# Nanobody substitutions against a DUF6894 protein from Bosea

The target was a DUF6894 domain-containing protein from Bosea.

Target sequence: MPKYRFMTDDGDTLDLNPDWLDFPDDKAAIREAQRALADMARDSLPDGPHRVMRVVVEVVGGGVVYQASLEFNGEASSDMRAKANAGFAHGNGKLT

Starting nanobody, numbered sequentially like the target: EVQLVESGGGLVQAGGSLRLSCVASGIIVSRHILAWYRQPPGNERDWVATIRGDKLQYADSVKGRFTVSRDNAKNTLYLQMNSLEPEDTATYYCWDFDNLIWGQGTLVTVSS

A model of the two together, with the target as the first chain:
């Protein structure tokens, strides 16, 4: 089986020394990386307004084959009202 | 454009020391997660050390022998390598985790 490693950053803990793991192909390793991001979010989301969680997938002999991130942004309702009044006019924004 | 240029490699006898440099352009080294990796002949790149802000991490095989530092005025990352062993023979790479950019590498050969 091809060997993959999953380098991770949950916003607090950086792991650039993971073990190599066997997966049948890139598609299987990518699915595992996506699941790992979801698990980070479920288990480790912090107090605070902002956090970025990231995974990078490398294959033996092929370098980096995938990266993905999840970004958390949380704001209290008073902050959202202040931001809307200062920066966003009703009906002017494009849904992104 | 982001570029990382390693230098300072060479031939050294076992027990010797070398200091590697990684000069960066297109990034500010203090704002990025940077790492040293090494690729022994015929093998994959192995992690050596990481710097994130003031936090340093080292591979067990190099702890106590290697030290990472940075000079923000020169936008340069360093790897001080002491008590070198033949097993440290490799091409050493600087890596920017944020941009996934490698340097070109600098060869270190440790003779017994």
């Amino acid at each position: 089986m091809p060997k993959y490693r999953f380098m991770t950053d949950d916003g607090d803990t950086l792991d650039l020394n993971p073990d190599w793991l066997d997966f049948p192909d890139d598609k299987a390793a990518i699915r595992e990386a996506q699941r790992a991001l979801a698990d980070m979010a479920r288990d480790s989301l912090p107090d605070g307004p902002h956090r970025v969680m990231r995974v990078v997938v490398e294959v033996v002999g092929g370098g980096v084959v995938y990266q993905a991130s999840l970004e958390f942004n949380g704001e209290a309702s008073s902050d959202m009202r202040a931001k809307a009044n200062a920066g966003f006019a009703h009906g002017n924004g494009k849904l992104t | 454009e982001v570029q990382l240029v390693e230098s300072g490699g060479g031939l050294v006898q076992a027990g010797g020391s070398l200091r590697l440099s990684c000069v960066a352009s297109g990034i500010i080294v203090s704002r990025h997660i940077l790492a040293w990796y090494r690729q022994p002949p015929g093998n994959e790149r192995d992690w050596v050390a990481t710097i994130r802000g003031d936090k340093l991490q080292y591979a067990d095989s190099v702890k106590g022998r290697f030290t990472v530092s940075r000079d923000n005025a020169k936008n340069t990352l360093y790897l001080q390598m002491n008590s070198l062993e033949p097993e440290d023979t490799a091409t050493y790479y600087c890596w920017d985790f944020d941009n996934l950019i490698w340097g070109q590498g600098t060869l270190v050969t440790v003779s017994s």

All structures and binding effects described here were predicted by computation, and none was measured in a laboratory.

## Round 1: I33D/T50F/R52H

The binder with I33D/T50F/R52H scored far below the starting design, which remained the running best. Originally, I33 in CDR1 lay against target L14, while in CDR2, T50 touched target L16 and R52 formed a salt bridge with target D9. The variant could not be placed reliably on the target. A charge beside a leucine, a bulky ring and the removal of the arginine were all plausible liabilities.

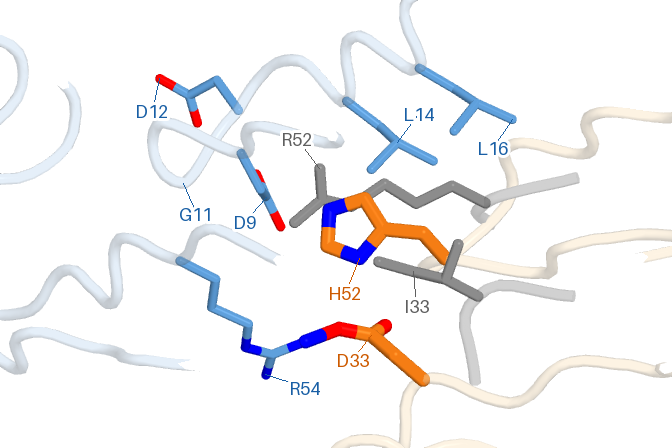
R52H and I33D near target D9, L14 and L16, with old side chains in gray, new ones in orange and target residues in blue. These views use one predicted model apiece and draw its polar contacts as dashes; a bond that most other predictions lack is treated as absent in the text.

## Round 2: I33V/A35P/L100T

I33V/A35P/L100T improved predicted binding and became the running best. V33 kept the contact with target L14, and T100 in CDR3 kept those with target V56 and Q67. In CDR1, A35 had only grazed target L16, whereas P35 rested against it, plausibly giving a snugger nonpolar fit.

Neighbors adjusted too. Binder R52 reached target L14, and W95 traded target L16 for V56. Binder F97 gained target M7 but lost a backbone hydrogen bond to target R54. No single substitution could be credited.

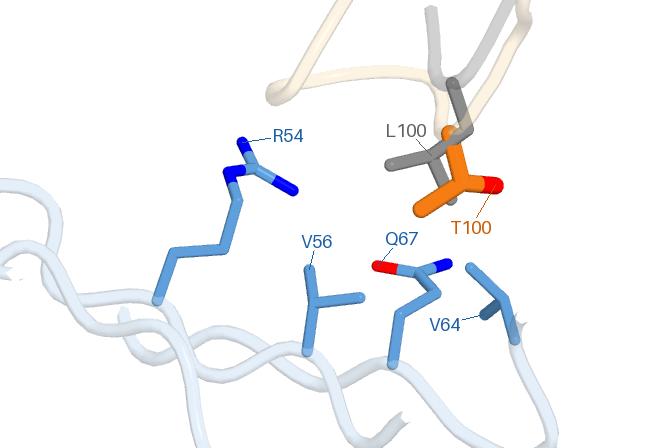
L100T with target R54, V56, V64 and Q67.

## Round 3: V33I/P35W/R52N

The predicted effect of V33I/P35W/R52N was strongly negative, and no dependable complex emerged. Isoleucine had already occupied position 33 in the starting design, making the other changes likelier causes. Tryptophan may have been too large for the space P35 filled beside target L16, and neutral asparagine could not reproduce the salt bridge to target D9.

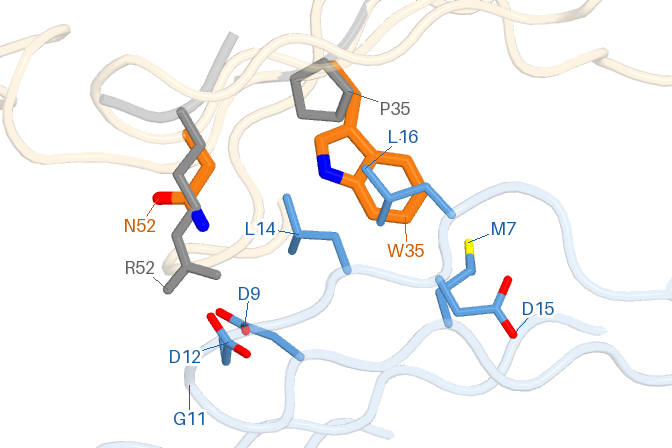
R52N and P35W, overlaid on the earlier design's pose, with target D9, L14 and L16.

## Round 4: T50V

T50V outperformed the running best in silico and was carried forward. T50 had touched target L16, while V50 touched both L14 and L16. Valine is nearly the same shape as threonine, with a methyl group in place of the hydroxyl. This lone substitution therefore suggested that the two target leucines preferred a wholly nonpolar neighbor.

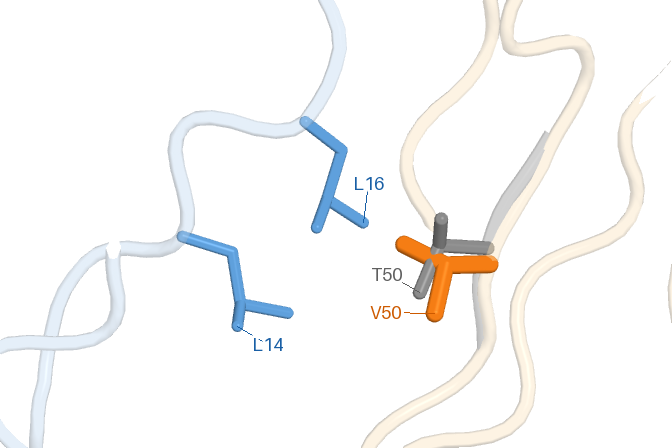
T50V beside target L14 and L16.

## Round 5: R52K/K55A/F97L

R52K/K55A/F97L was predicted to bind worse than the running best. K52 kept the salt bridge to target D9 and the L14 contact, and added a hydrogen bond to the backbone of target G11, but it sat near the similarly charged target R54. In CDR2, A55 gave up the faint contact K55 had made with target D12.

In CDR3, F97 had spanned target M7, T8, D9, L16, R54 and V56, of which L97 retained only L16 and R54. Binder D98 also lost its backbone hydrogen bond to target R54. Poorer coverage of the target's strands may have contributed to the decline.

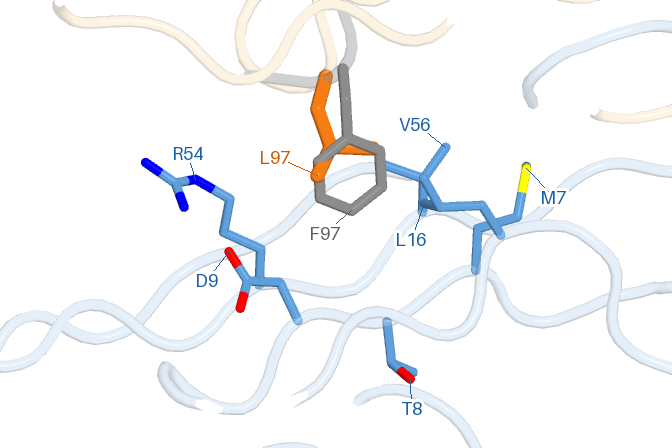
F97L among target M7, T8, D9, L16, R54 and V56.

## Round 6: W95Y/F97N/D98E

Predicted binding fell sharply with W95Y/F97N/D98E, all in CDR3. W95 had covered target M7 and V56 next to the broad contact made by F97, and D98 had held target R54 through a salt bridge and a backbone hydrogen bond. The variant's position on the target was uncertain. Glutamate preserved the charge, but the smaller, more polar residues at 95 and 97 may have covered the nonpolar patch poorly.

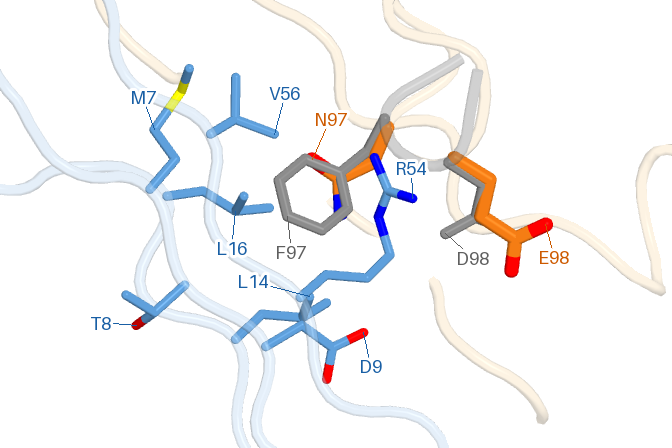
F97N and D98E with target M7, D9, R54 and V56.

## Round 7: H32N/V50T/F97V

H32N/V50T/F97V greatly underperformed the running best in silico and gave no trustworthy binding arrangement. H32 in CDR1 had made no lasting target contact. V50T reversed the favorable substitution beside target L14 and L16, and valine at 97 was probably too short to span the surface phenylalanine had covered.

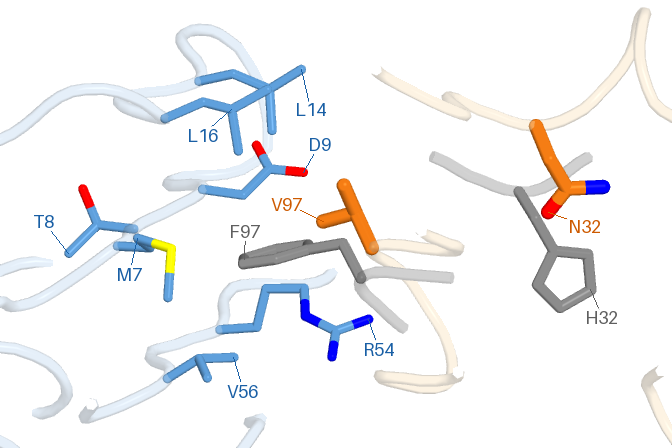
F97V and H32N with target M7, L14, L16, R54 and V56.

## Round 8: R52E/W95V/D98L

R52E/W95V/D98L scored far below the running best, with no reliable model of the complex. Each substitution threatened an existing interaction. Glutamate brought a negative charge to the position facing target D9, valine removed the large ring over target M7 and V56, and leucine could not form a salt bridge with target R54. Their separate costs were unresolved.

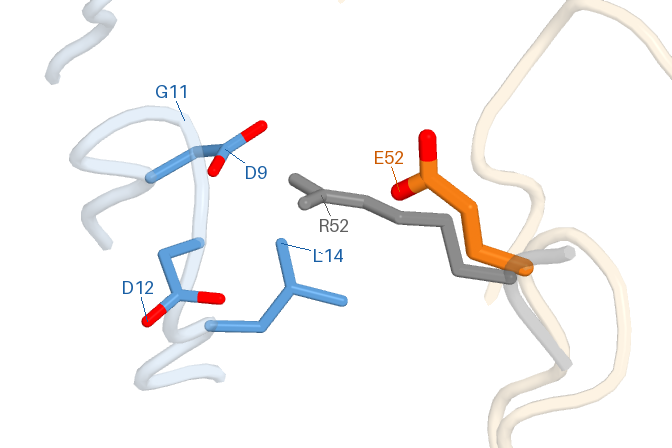
R52E, overlaid on the earlier design's pose, with target D9, G11, D12 and L14.

## Round 9: T100V

T100V left predicted binding essentially unchanged, so threonine stayed. Both residues touched target Q67, but valine leaned on target V64 in place of V56. The exchange that had helped at position 50 did little here, perhaps because it merely traded one nonpolar contact for another.

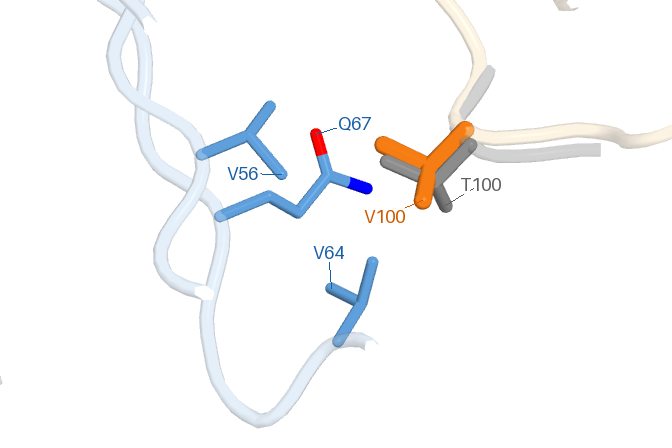
T100V with target V56, V64 and Q67.

## Round 10: R52F

R52F alone was predicted to bind much worse. Phenylalanine maintained the contact with target L14 but lost the salt bridge to target D9, and a new hydrogen bond from binder T100 to target Q67 did not compensate. Nonpolar contact was evidently insufficient at position 52, which pointed to the importance of the charge pair.

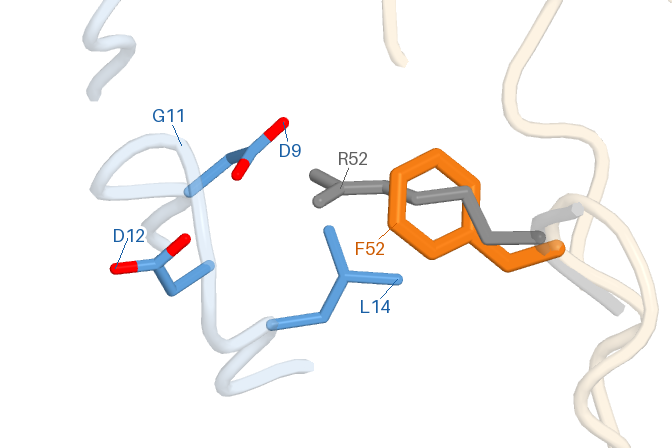
R52F with target D9, G11, D12 and L14.

## Round 11: V50I/R52S/F97Y

V50I/R52S/F97Y had a strongly negative predicted effect, and the variant found no convincing placement. Serine removed the charge that paired with target D9, which could have been enough, judging from round 10. That obscured the effects of a larger residue beside target L14 and L16 and of an added hydroxyl on the ring at 97.

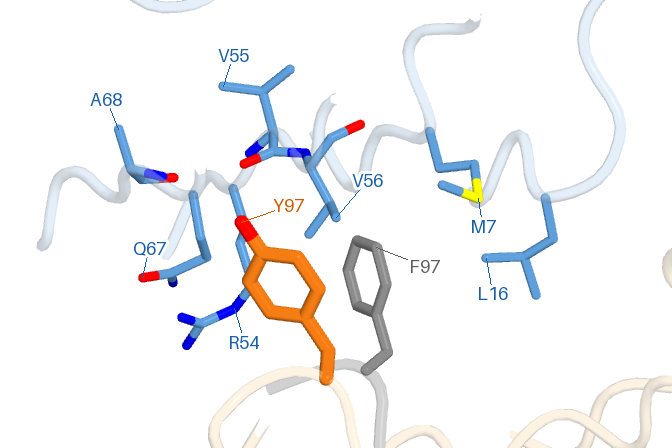
F97Y, overlaid on the earlier design's pose, with target M7, L16, R54 and V56.

## Round 12: V33I

V33I scored about level with the running best, and valine was retained. Either branched side chain rested against target L14, so the extra carbon seemed to matter little. This suggested that the gain in round 2 had come mainly from its other substitutions.

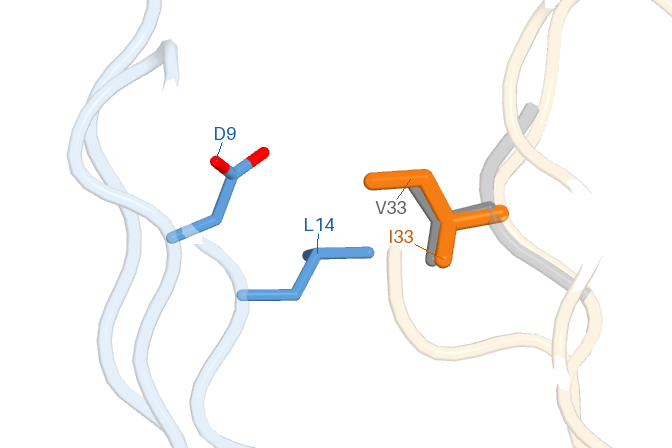
V33I near target D9 and L14.

## Round 13: V50I/F97M/T100S

Predicted binding was reduced by V50I/F97M/T100S. I50 still touched target L14 and L16. M97 kept target M7, T8, R54 and V56 but lost D9 and L16, while S100 exchanged threonine's packing against target V56 and Q67 for a hydrogen bond to Q67.

Elsewhere in the binder, Y37 gained packing against target L16, the backbone hydrogen bond of D98 moved from target R54 to Q67, and R52 approached the positive target R54. The decline could not be assigned to any one substitution.

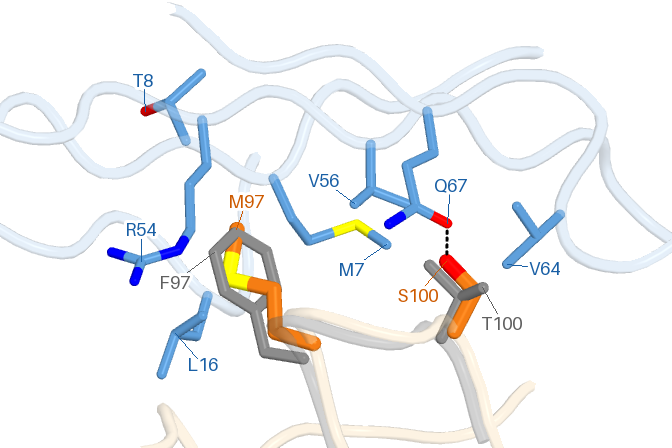
F97M and T100S with target M7, R54, V56 and Q67.

## Round 14: V50Y/R52K/D98Q

V50Y/R52K/D98Q underperformed the running best by a wide margin in silico. Yet Y50 still touched target L14 and L16, and K52 retained both the L14 contact and the salt bridge to target D9. Q98 lost the salt bridge to target R54 while keeping the packing and backbone hydrogen bond. These contacts did not readily explain so large a drop, although tyrosine's bulk or lysine's different geometry may have mattered.

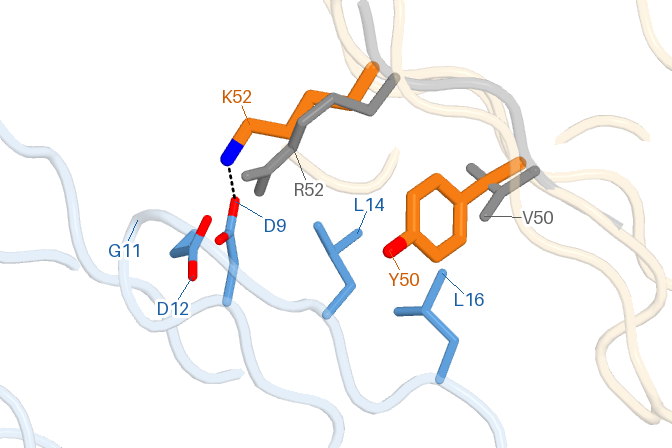
R52K and V50Y with target D9, L14 and L16.

## Round 15: T100R

T100R was predicted to bind far worse than the running best. Arginine touched and hydrogen-bonded to target Q67 but left target V56. Binder F97 lost target T8, D98 lost its backbone hydrogen bond to target R54, and R52 came near that same positive residue. A long, charged side chain at 100 appeared to disturb the neighboring fit by more than its hydrogen bond could repay.

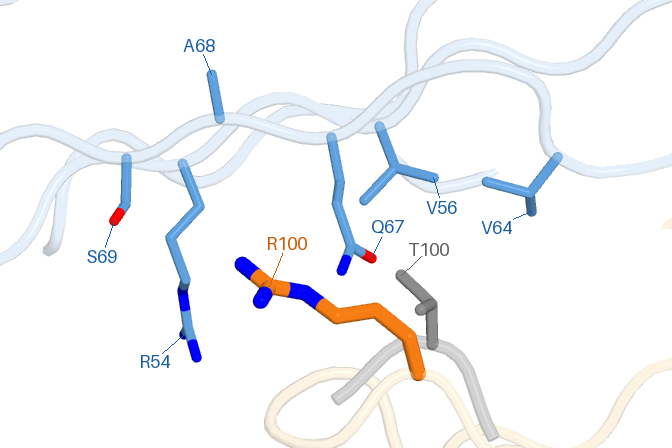
T100R with target R54, V56, V64 and Q67.

## Round 16: N99S

N99S scored above the running best and replaced it. Neither residue at this CDR3 position made a persistent target contact, and the only change noted elsewhere was the loss of a hydrogen bond from framework E44 to the backbone of target G61. The contacts did not explain the gain. An effect on the loop's shape was one possibility.

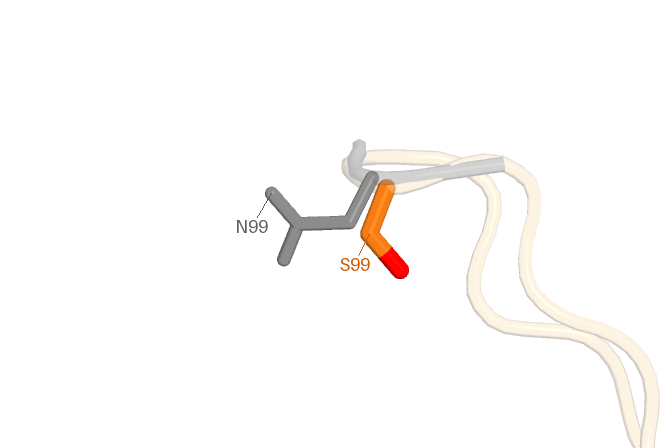
N99S, with no target residue close enough to be drawn.

## Round 17: R52L/W95F/T100L

R52L/W95F/T100L greatly reduced predicted binding, leaving the docking uncertain. Leucine at 52 could not pair with target D9, a likely cause given round 10. Phenylalanine also offered a smaller ring to target M7 and V56, and leucine added bulk where T100 now met target V56, V64 and Q67.

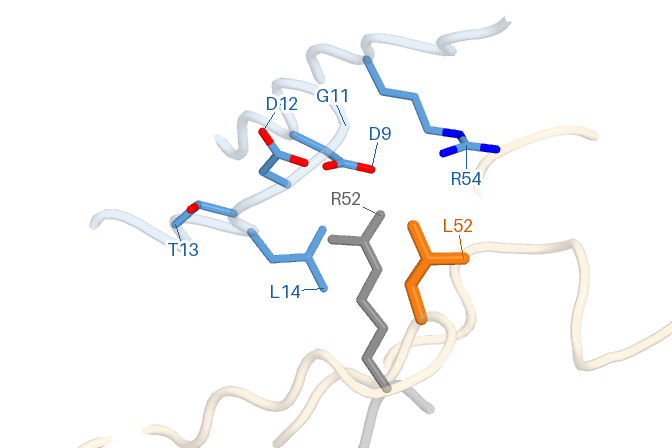
R52L with target D9, D12, L14 and R54.

## Round 18: R31N/F97M/D98Q

R31N/F97M/D98Q improved predicted binding and became the running best. Position 31 in CDR1 had no stable target contact before or after. M97 covered target M7, T8, D9, R54 and V56, giving up only L16. Q98 lay against target R54 without the salt bridge or backbone hydrogen bond of D98.

That salt bridge was thus dispensable in this combination, and flexible methionine could stand in for the ring. Still, lost contacts did not account for an improvement. F97M and D98Q had also each appeared in a lower-scoring variant, so their value may have depended on the accompanying residues.

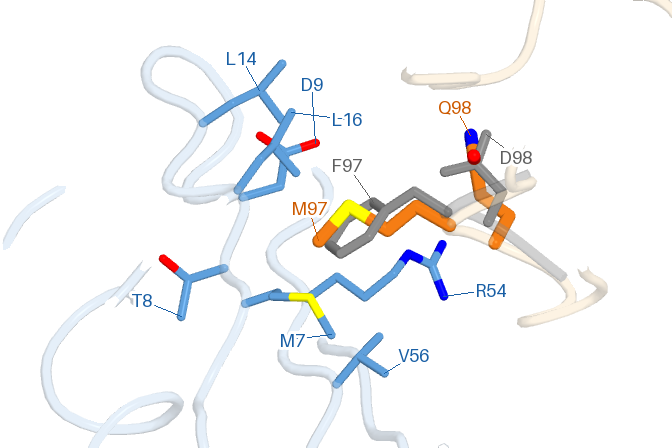
F97M and D98Q with target M7, T8, D9, R54 and V56.

## Round 19: V50I/R52N/Q98R

V50I/R52N/Q98R scored far below the running best and yielded no credible complex. Asparagine again removed the charged partner of target D9. Arginine at 98 could also have repelled target R54, which glutamine had touched, while any effect of isoleucine beside target L14 and L16 was masked.

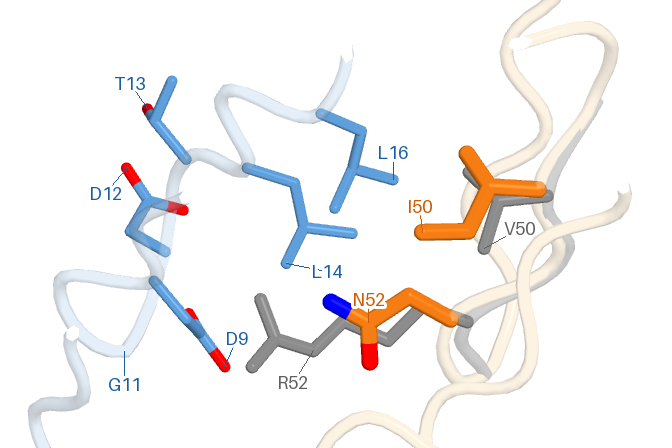
R52N and V50I, overlaid on the earlier design's pose, with target D9, L14 and L16.

## What this target wants from a binder

The best design overall came from round 18 and carried R31N/I33V/A35P/T50V/F97M/D98Q/N99S/L100T. It was predicted to bind far better than the starting design, with a confidently modelled interface.

Final sequence: EVQLVESGGGLVQAGGSLRLSCVASGIIVSNHVLPWYRQPPGNERDWVAVIRGDKLQYADSVKGRFTVSRDNAKNTLYLQMNSLEPEDTATYYCWDMQSTIWGQGTLVTVSS

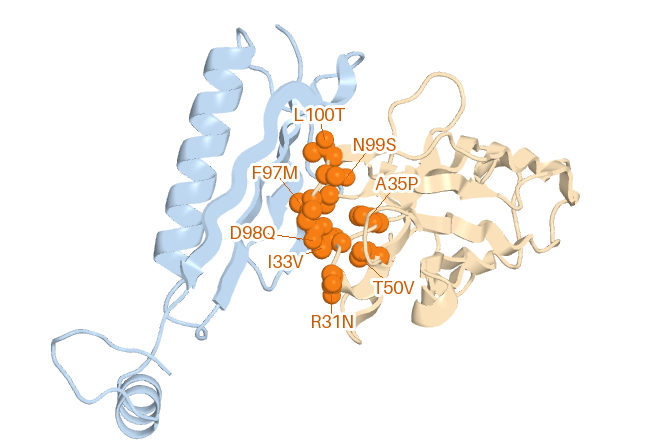
The final complex, with the target in pale blue, the binder in pale orange and side chains that differ from the start as orange spheres.

The predictions favored arginine at binder position 52, pairing with target D9 and lying against L14. Every variant that replaced it scored lower, including those with lysine, although only phenylalanine was tested alone. Around target L14 and L16, they favored compact nonpolar residues: valine or isoleucine at 33, proline at 35 and valine at 50.

On the target's strands, the favored binder had W95 over M7 and V56, a far-reaching nonpolar residue at 97 (methionine, or earlier phenylalanine), glutamine or aspartate at 98 beside R54, and threonine or valine at 100 near Q67. Serine was preferred at 99 without a direct contact.

The framework completed the modelled interface, though these positions were never varied. Binder Y37 touched target L16 and hydrogen-bonded to its backbone, W47 met target L16 and N17, E44 lay against target W20 and V60, and R45 made a backbone hydrogen bond with target R5.

The predictions argued most clearly against losing the salt bridge at 52 or placing arginine at 100. Large rings at 35 or 50, negative charge at 33, positive charge at 98 and smaller replacements for W95 or the long side chain at 97 also looked unfavorable, but were seen only alongside other substitutions.